The target is the Antitoxin Xre/MbcA/ParS-like toxin-binding domain-containing protein from Marinobacter.

Target sequence, possibly a single domain: MYLPPEISKFNFKSKLGYVALRAFFRICKDWNTTVDEQCRLLKVGLIELERLRKLPPEPLDRDKLVRIRCFVLTYKAMVAEHGSVAKANREMRAPRRAQPFVGKTPLQLMLNGGIIGIASACKALAGEVPEIEPPVAKAS

Starting minibinder: MSFSPEEQKDFEDIAKEDILDEIREMSDEELERLVEAILAAARHYRISISQSFEELVRLGRENPRAFEDFLLKFLDVVEEIEEEEEQ

Co-folded model of the target and the binder:
């Protein structure tokens, strides 16, 4: 089984963790976040964030996957609402008066509210939120 | 732990834009090496590619999104071959 290294880094469709992390860091770039903000969005320390930036071959835990899914849903919803990526990204830092923002920006709510703040922003902006709690048992 | 195809697609849509930017930012040398790797893998897996080295490099420069689509479809074919050989 041989795949040259130059293309193997793109062969990650079957690796959910790889794809999620690429999406996360791309969204972080578009939202113009700092390293400290990225740590807060994933609830990780700096050392772990830098390890994740190297796109490790291991599975990503469910807490991080749920967070990233909220970010992806929010990102897509903001682009759909505003009609352009550039405007959508600026609006992530624009204050909103309605619940749950109450004068905070979408990014502020996500940064300061933990998983609940992230889910609240996602629900308000995208109209849906991923299941935060894992399934109790598998159905046959 | 498993995730739905819809969850994976959401991640893939954003990841594709990241790959696109990576292709756009490649130096000429980096793009040429990527095309060489694609053609080498195609020979190994016996995948027919009608475009030449020069045509693929030009595609990557002039239409990075089309090149990205080509690359991802090529990798889908490689994955299918690998799954069949595993059986």
């Amino acid at each position: 089984m041989y795949l040259p290294p130059e293309i193997s880094k793109f062969n990650f469709k079957s690796k959910l963790g790889y794809v999620a992390l690429r999406a996360f860091f791309r969204i972080c770039k578009d939202w113009n976040t700092t390293v400290d903000e990225q740590c807060r969005l994933l609830k990780v320390g700096l050392i772990e964030l830098e390890r994740l930036r190297k796109l490790p071959p291991e599975p990503l835990d469910r807490d991080k996957l749920v967070r990233i899914r909220c970010f992806v849903l929010t990102y897509k919803a903001m682009v759909a609402e505003h009609g352009s990526v550039a405007k959508a990204n600026r609006e992530m830092r624009a204050p909103r008066r309605a619940q749950p923002f109450v004068g905070k920006t979408p990014l502020q709510l996500m940064l300061n509210g933990g998983i609940i703040g992230i889910a609240s922003a996602c629900k308000a902006l995208a109209g849906e939120v991923p299941e935060i709690e894992p399934p109790v048992a598998k159905a046959s | 732990m498993s995730f739905s195809p819809e969850e994976q697609k959401d991640f893939e849509d954003i990841a594709k834009e990241d790959i696109l930017d990576e292709i756009r930012e490649m130096s000429d040398e980096e793009l040429e090496r990527l095309v060489e790797a694609i053609l080498a893998a195609a020979r190994h897996y016996r995948i027919s590619i009608s475009q030449s080295f020069e045509e693929l490099v030009r595609l990557g420069r002039e239409n990075p999104r089309a090149f990205e689509d080509f690359l991802l479809k090529f990798l889908d074919v490689v994955e299918e071959i690998e799954e069949e050989e595993e059986q």

All structures and shifts in binding described here come from computation rather than measurement.

## Design 1: Ala37 and Leu71

The predicted consequence of tyrosine in place of the binder's Ala37 and lysine in place of Leu71 is greatly weakened binding. In the parent, meaning the best design so far, Ala37 rests against target Pro4 and Glu6, and Leu71 against target Phe10. The variant cannot be placed reliably, so crowding by tyrosine and an unwelcome charge from lysine are only possible explanations.

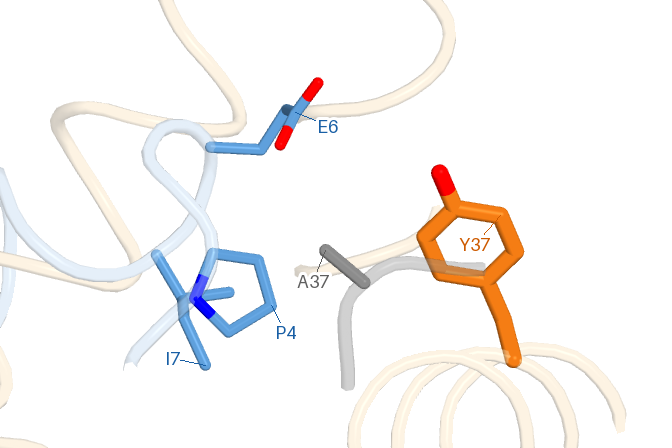
Tyrosine (orange) in place of Ala37 (gray), overlaid on the parent's pose beside target Pro4, Glu6 and Ile7 (blue). Only one of the repeated predictions is pictured each time, with dashes for its possible hydrogen bonds; the text follows the consensus of the predictions, so the two can differ.

## Design 2: Phe11 and Glu17

With tyrosine in place of Phe11 and aspartate in place of Glu17, the predicted outcome is a loss of affinity. Phe11 sits among target Leu16, Val19, Ala20, Ile68, Arg69 and Val72. Tyrosine hydrogen-bonds to the backbone of target Leu65 but loses Val72, the binder shifts, and Asp17 releases target Arg26. The largely nonpolar pocket may accommodate a hydroxyl poorly.

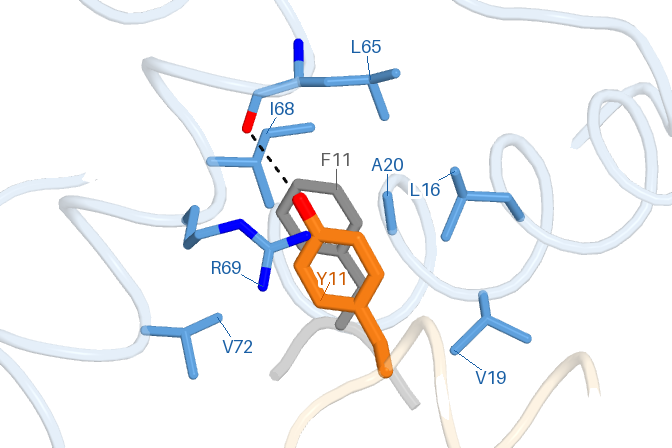
Tyrosine in place of Phe11, among target Leu16, Leu65, Ile68 and Val72.

## Design 3: Glu17 and Ile19

Aspartate in place of Glu17, with glutamine in place of Ile19, is predicted to leave binding about unchanged. Asp17 only grazes target Arg26, and Gln19 loses target Arg22. In the shifted pose, however, binder Ile14 takes over the backbone hydrogen bond to Arg26 and binder Asp18 pairs with target Lys29, perhaps compensating. The parent is retained.

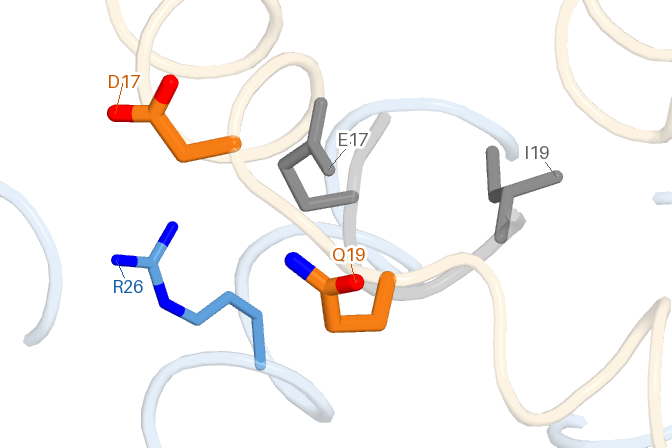
Glutamine in place of Ile19 and aspartate in place of Glu17, with target Arg26 and the parent overlaid on the new pose.

## Design 4: Met1 and Glu17

Glutamate in place of Met1 and tyrosine in place of Glu17 are expected to leave the binder less able to bind. In the parent these positions touch target Arg62 and Arg26, respectively. No dependable pose emerges, so contacts cannot explain the decline.

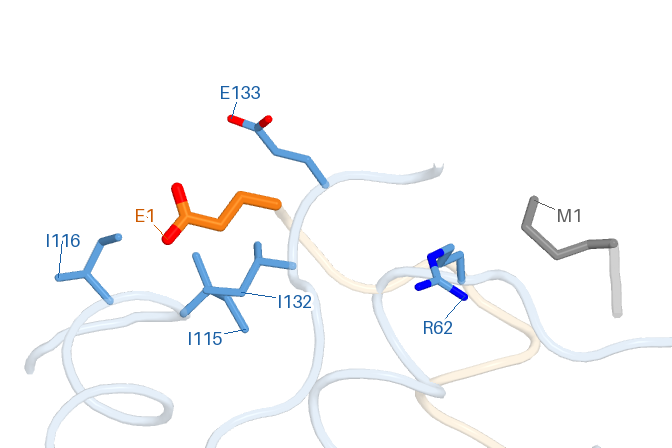
Glutamate in place of binder Met1, overlaid on the parent's pose near target Arg62, Ile115 and Glu133.

## Design 5: Asp18

Relative to the parent, valine in place of Asp18 reduces predicted binding. Aspartate forms a salt bridge with target Arg22 and lies against Arg26, whereas valine holds neither. The binder also shifts, drawing its Ile14 away from target Arg26 and Ile27. This single change suggests that the carboxylate helps position the first helix.

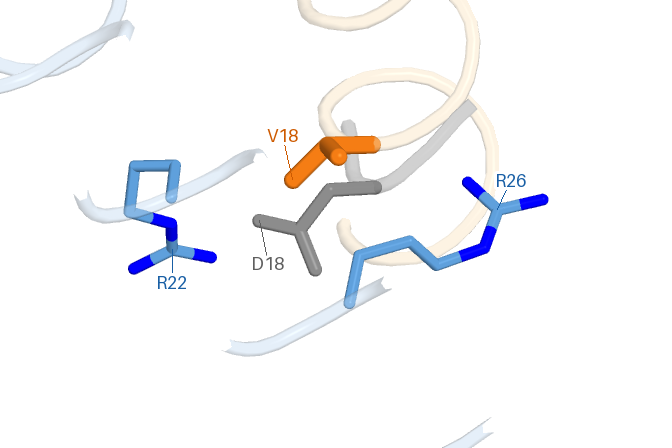
Valine in place of Asp18, with target Arg22 and Arg26.

## Design 6: Ile14 and Ala41

For glutamate in place of Ile14 and tryptophan in place of Ala41, computed binding is lower. Ile14 nestles among target Ala23, Arg26, Ile27, Val72 and Tyr75, while Ala41 meets target Pro4. Burying a charge or adding a bulky ring could each be costly, but the variant's placement is too uncertain to tell.

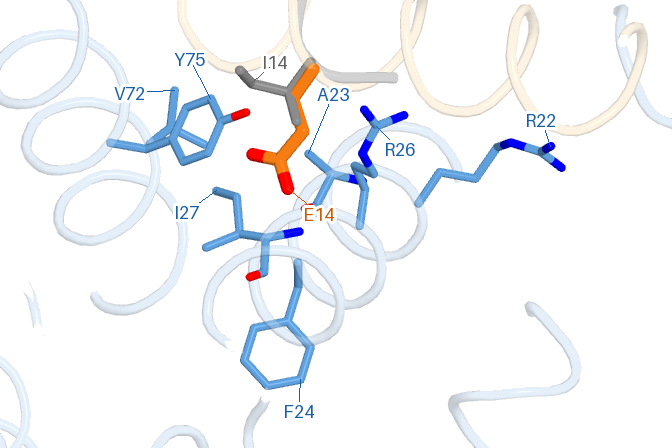
Glutamate in place of Ile14, overlaid on the parent's pose among target Ala23, Ile27, Val72 and Tyr75.

## Design 7: Ala15 and Glu22

The modelled consequence of aspartate in place of Ala15 and glutamine in place of Glu22 is much weaker binding. Ala15 fits against target Val19 and Arg22, and Glu22 forms salt bridges with target Lys9 and Arg22. Aspartate may suit the alanine's space poorly, and neutral glutamine cannot form salt bridges, although no trustworthy pose confirms either explanation.

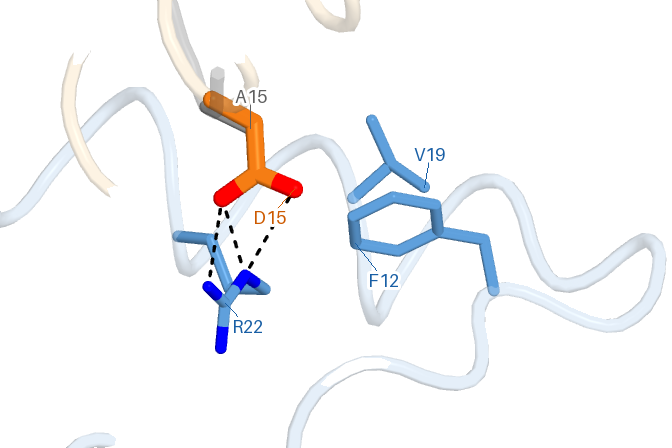
Aspartate in place of Ala15, with target Phe12, Val19 and Arg22.

## Design 8: Asp10 and Glu17

With glutamate in place of Asp10 and methionine in place of Glu17, the prediction is essentially no change in affinity. Glu10 keeps the salt bridge to target Arg69 but gives up that to Lys76. Met17 preserves the backbone hydrogen bond to target Arg26 and reaches Tyr75. Gains and losses may cancel, and neither change is carried forward.

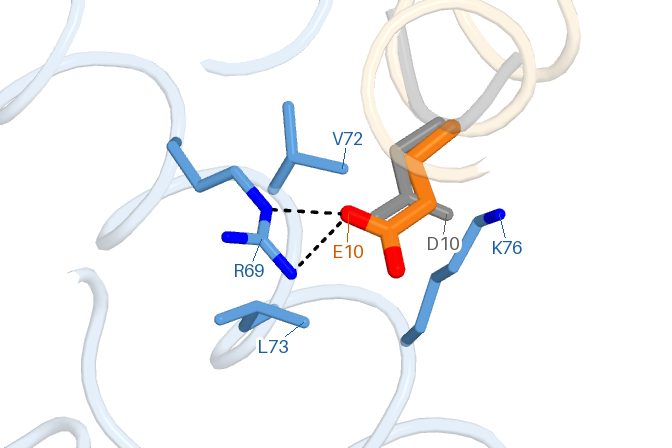
Glutamate in place of Asp10, with target Arg69 and Lys76.

## Design 9: Glu6 and Glu12

Aspartate in place of both Glu6 and Glu12 of the binder leaves predicted binding much as it was. Before and after, position 6 has no lasting contact and position 12 merely brushes target Val19, which probably explains why shortening them matters little. The parent stands.

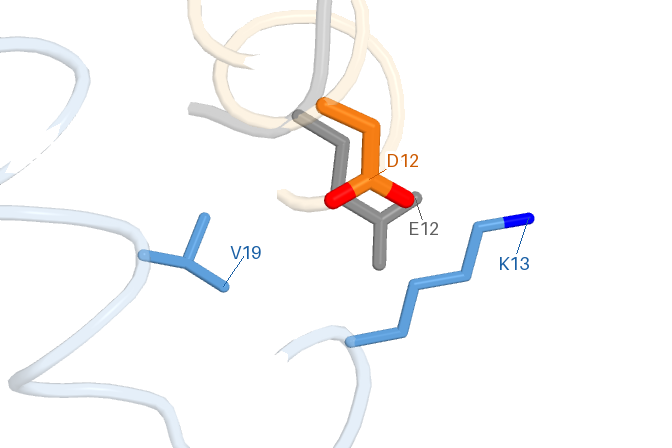
Aspartate in place of Glu12, with target Lys13 and Val19.

## Design 10: Ile19

Valine in place of Ile19 is expected to leave the binder about as able to bind. Valine keeps the contact with target Arg22 and adds Phe10 and Phe12, while binder Phe11 loses target Val19. The smaller branched residue appears to be tolerated, but it is not adopted.

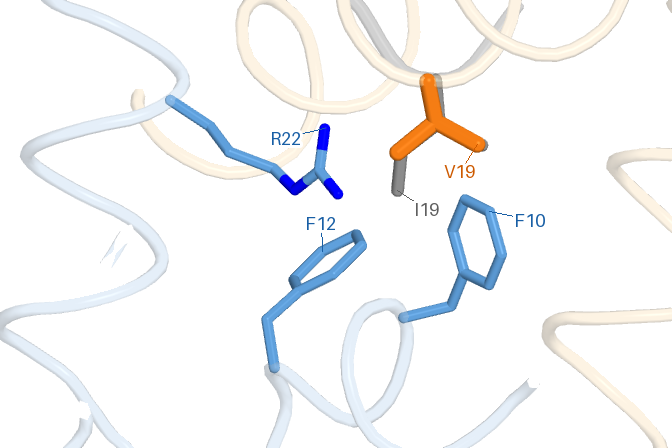
Valine in place of Ile19, with target Phe10, Phe12 and Arg22.

## Design 11: Glu7 and Asp18

Compared with the parent, leucine in place of Glu7 and glutamate in place of Asp18 reduce modelled binding. Leu7 still touches target Arg69 but cannot pair with its charge. Glu18 stays against target Arg26 yet loses the salt bridge to Arg22, suggesting that length matters as well as charge. Either lost bridge could be responsible.

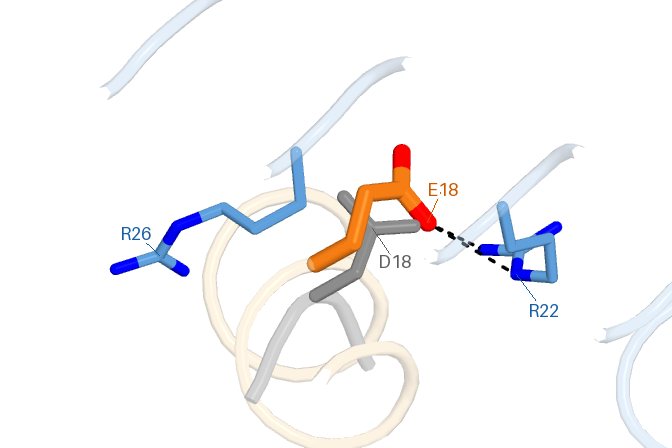
Glutamate in place of Asp18, with target Arg22 and Arg26.

## Design 12: Gln8 and Leu75

For valine in place of Gln8 and methionine in place of Leu75, predicted binding is higher. Val8 touches target Leu16 more lightly than glutamine does. On the binder's fourth helix, Met75 exchanges target Phe10 for Phe12, Lys15 and Tyr18, while binder Val78 and Glu82 reach target Phe12 and Lys13, respectively. Flexible methionine may adapt well to this target loop, although its effect is not isolated. Both changes enter the new parent.

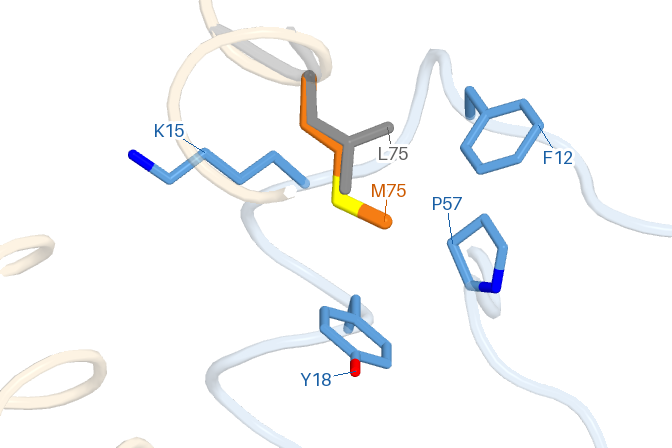
Methionine in place of Leu75, with target Phe12, Lys15 and Tyr18 and the parent overlaid on the new pose.

## Design 13: Glu7 and Leu71

The computed consequence of tyrosine in place of Glu7 and asparagine in place of Leu71 is sharply weakened binding. The parent's Glu7 pairs with target Arg69, and its Leu71 now lies against target Phe12. The variant has no reliable pose, but as in designs 11 and 1, losing the acid at position 7 or the nonpolar residue at 71 accompanies a decline.

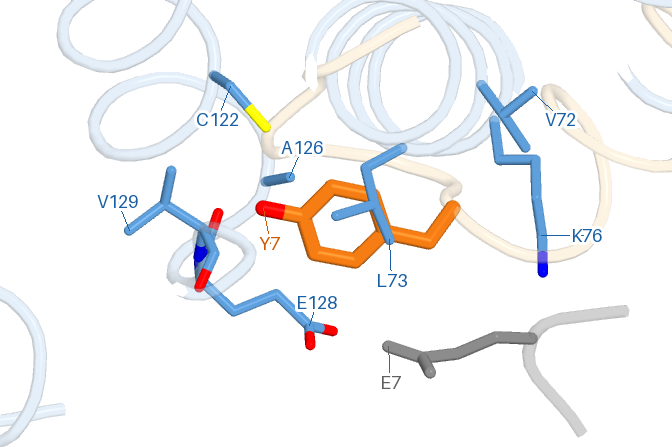
Tyrosine in place of Glu7, overlaid on the parent's pose near target Val72, Leu73 and Lys76.

## Design 14: Asp10 and Ile38

With glutamate in place of Asp10 and phenylalanine in place of Ile38, the predicted outcome is a gain of affinity. Glu10 again keeps target Arg69 and loses Lys76, while position 38 switches from target Phe12 to Phe10. New salt bridges join binder Asp18 to target Arg26 and binder Glu82 to target Lys13. Since Glu10 belongs to a neutral pair in design 8, aromatic packing by Phe38 is the likelier, though unproven, cause. Both changes are kept.

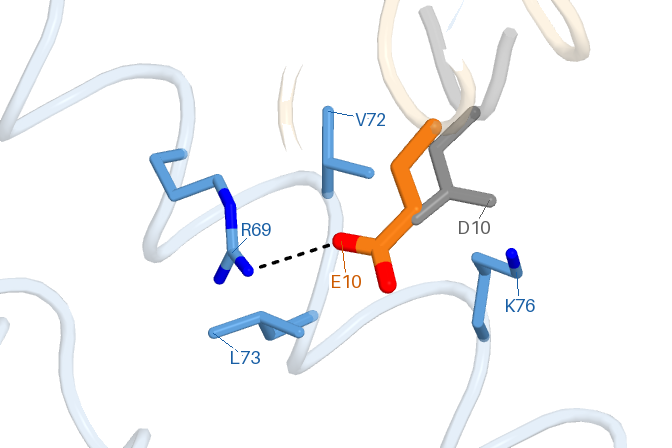
Glutamate in place of Asp10, with target Arg69, Val72, Leu73 and Lys76.

## Design 15: Ala41 and Glu79

Serine in place of Ala41, with arginine in place of Glu79, is predicted to weaken binding. Ala41 now rests on target Ile7 and Phe10, whereas serine only skims Ile7. Glu79 touches target Ser14 and hydrogen-bonds to the backbone of Lys15, but arginine scarcely reaches Phe12 and Lys13. Poorer nonpolar packing and repulsion by the target's lysines are both plausible.

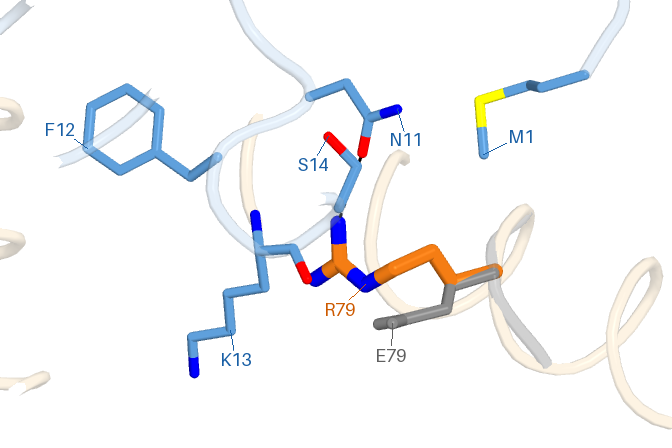
Arginine in place of Glu79, with target Phe12, Lys13 and Ser14 and the parent overlaid on the new pose.

## Design 16: Glu12

Glutamine in place of Glu12 is expected to leave the binder less able to bind. The salt bridge that Glu12 makes with target Lys15 in this parent becomes a hydrogen bond, and its contact with target Val19 disappears. Binder Glu82 also loses its bridge to target Lys13. Negative charge seems useful at position 12, consistent with the earlier tolerance of aspartate.

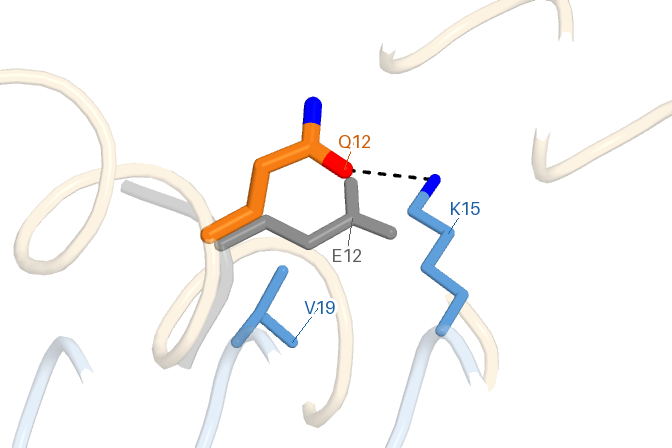
Glutamine in place of Glu12, with target Lys15 and Val19.

## Design 17: Glu82

Relative to the parent, glutamine in place of Glu82 greatly improves predicted binding. Gln82 gives up the salt bridge to target Lys13 and settles against target Met1. The pose shifts, bringing binder Glu12, Ala15 and Lys16 against target Phe12 and breaking the bridge from Glu12 to target Lys15. Removing the charge may permit a better overall fit that outweighs the lost ion pairs. The change is kept.

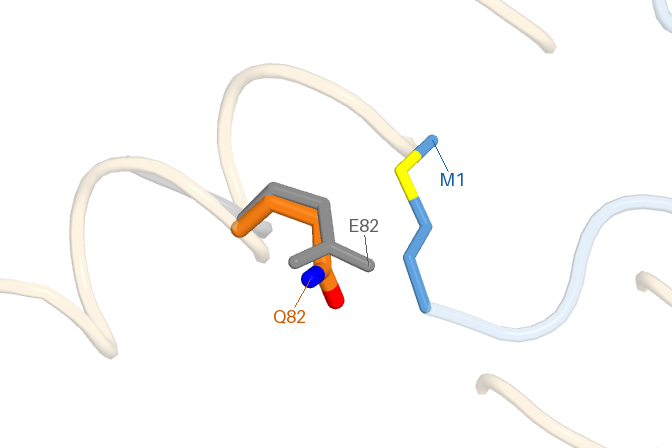
Glutamine in place of Glu82, with target Met1 and the parent overlaid on the new pose.

## What the predictions favor

The best design overall is design 17: MSFSPEEVKEFEDIAKEDILDEIREMSDEELERLVEAFLAAARHYRISISQSFEELVRLGRENPRAFEDFLLKFMDVVEEIQEEEEQ

It carries Val8, Glu10, Phe38, Met75 and Gln82, has a confidently modelled interface, and is predicted to bind far better than the starting design.

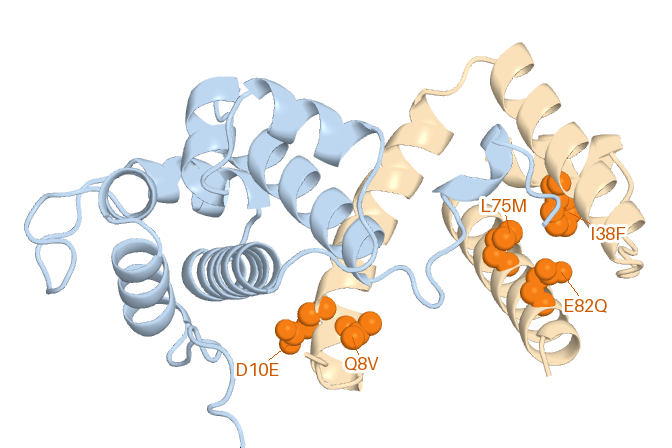
The final complex, with the target pale blue, the binder pale orange and side chains that differ from the start as orange spheres.

On the binder's first helix, the predictions favor a nonpolar core bordered by acids. Phe11 and Ile14 fill the surface formed by target Leu16, Ala20, Ala23, Ile27, Ile68 and Val72, with small Ala15 alongside. Binder Glu7 and Glu10 pair with target Arg69, while Asp18, Asp21 and Glu22 engage the target's basic patch of Lys9, Arg22 and Arg26. Single changes support aspartate at position 18 and, in the preceding pose, an acid at 12. Positions 6, 17 and 19 tolerate some variation.

The target's N-terminal segment appears to favor mostly nonpolar partners: small residues at binder positions 37 and 41, phenylalanine at 38, and leucine or methionine at 34, 71, 72 and 75 around target Phe10. Nearby, binder Glu79 hydrogen-bonds to target Asn11, and position 82 fares much better as glutamine than as glutamate.

The predictions disfavor removing the acids at binder positions 7, 18 and 22, adding polarity at 11, 14, 15 or 71, enlarging 37 or 41, and reversing the charge at 79. Except at position 18, these cautions rest on paired changes and remain tentative.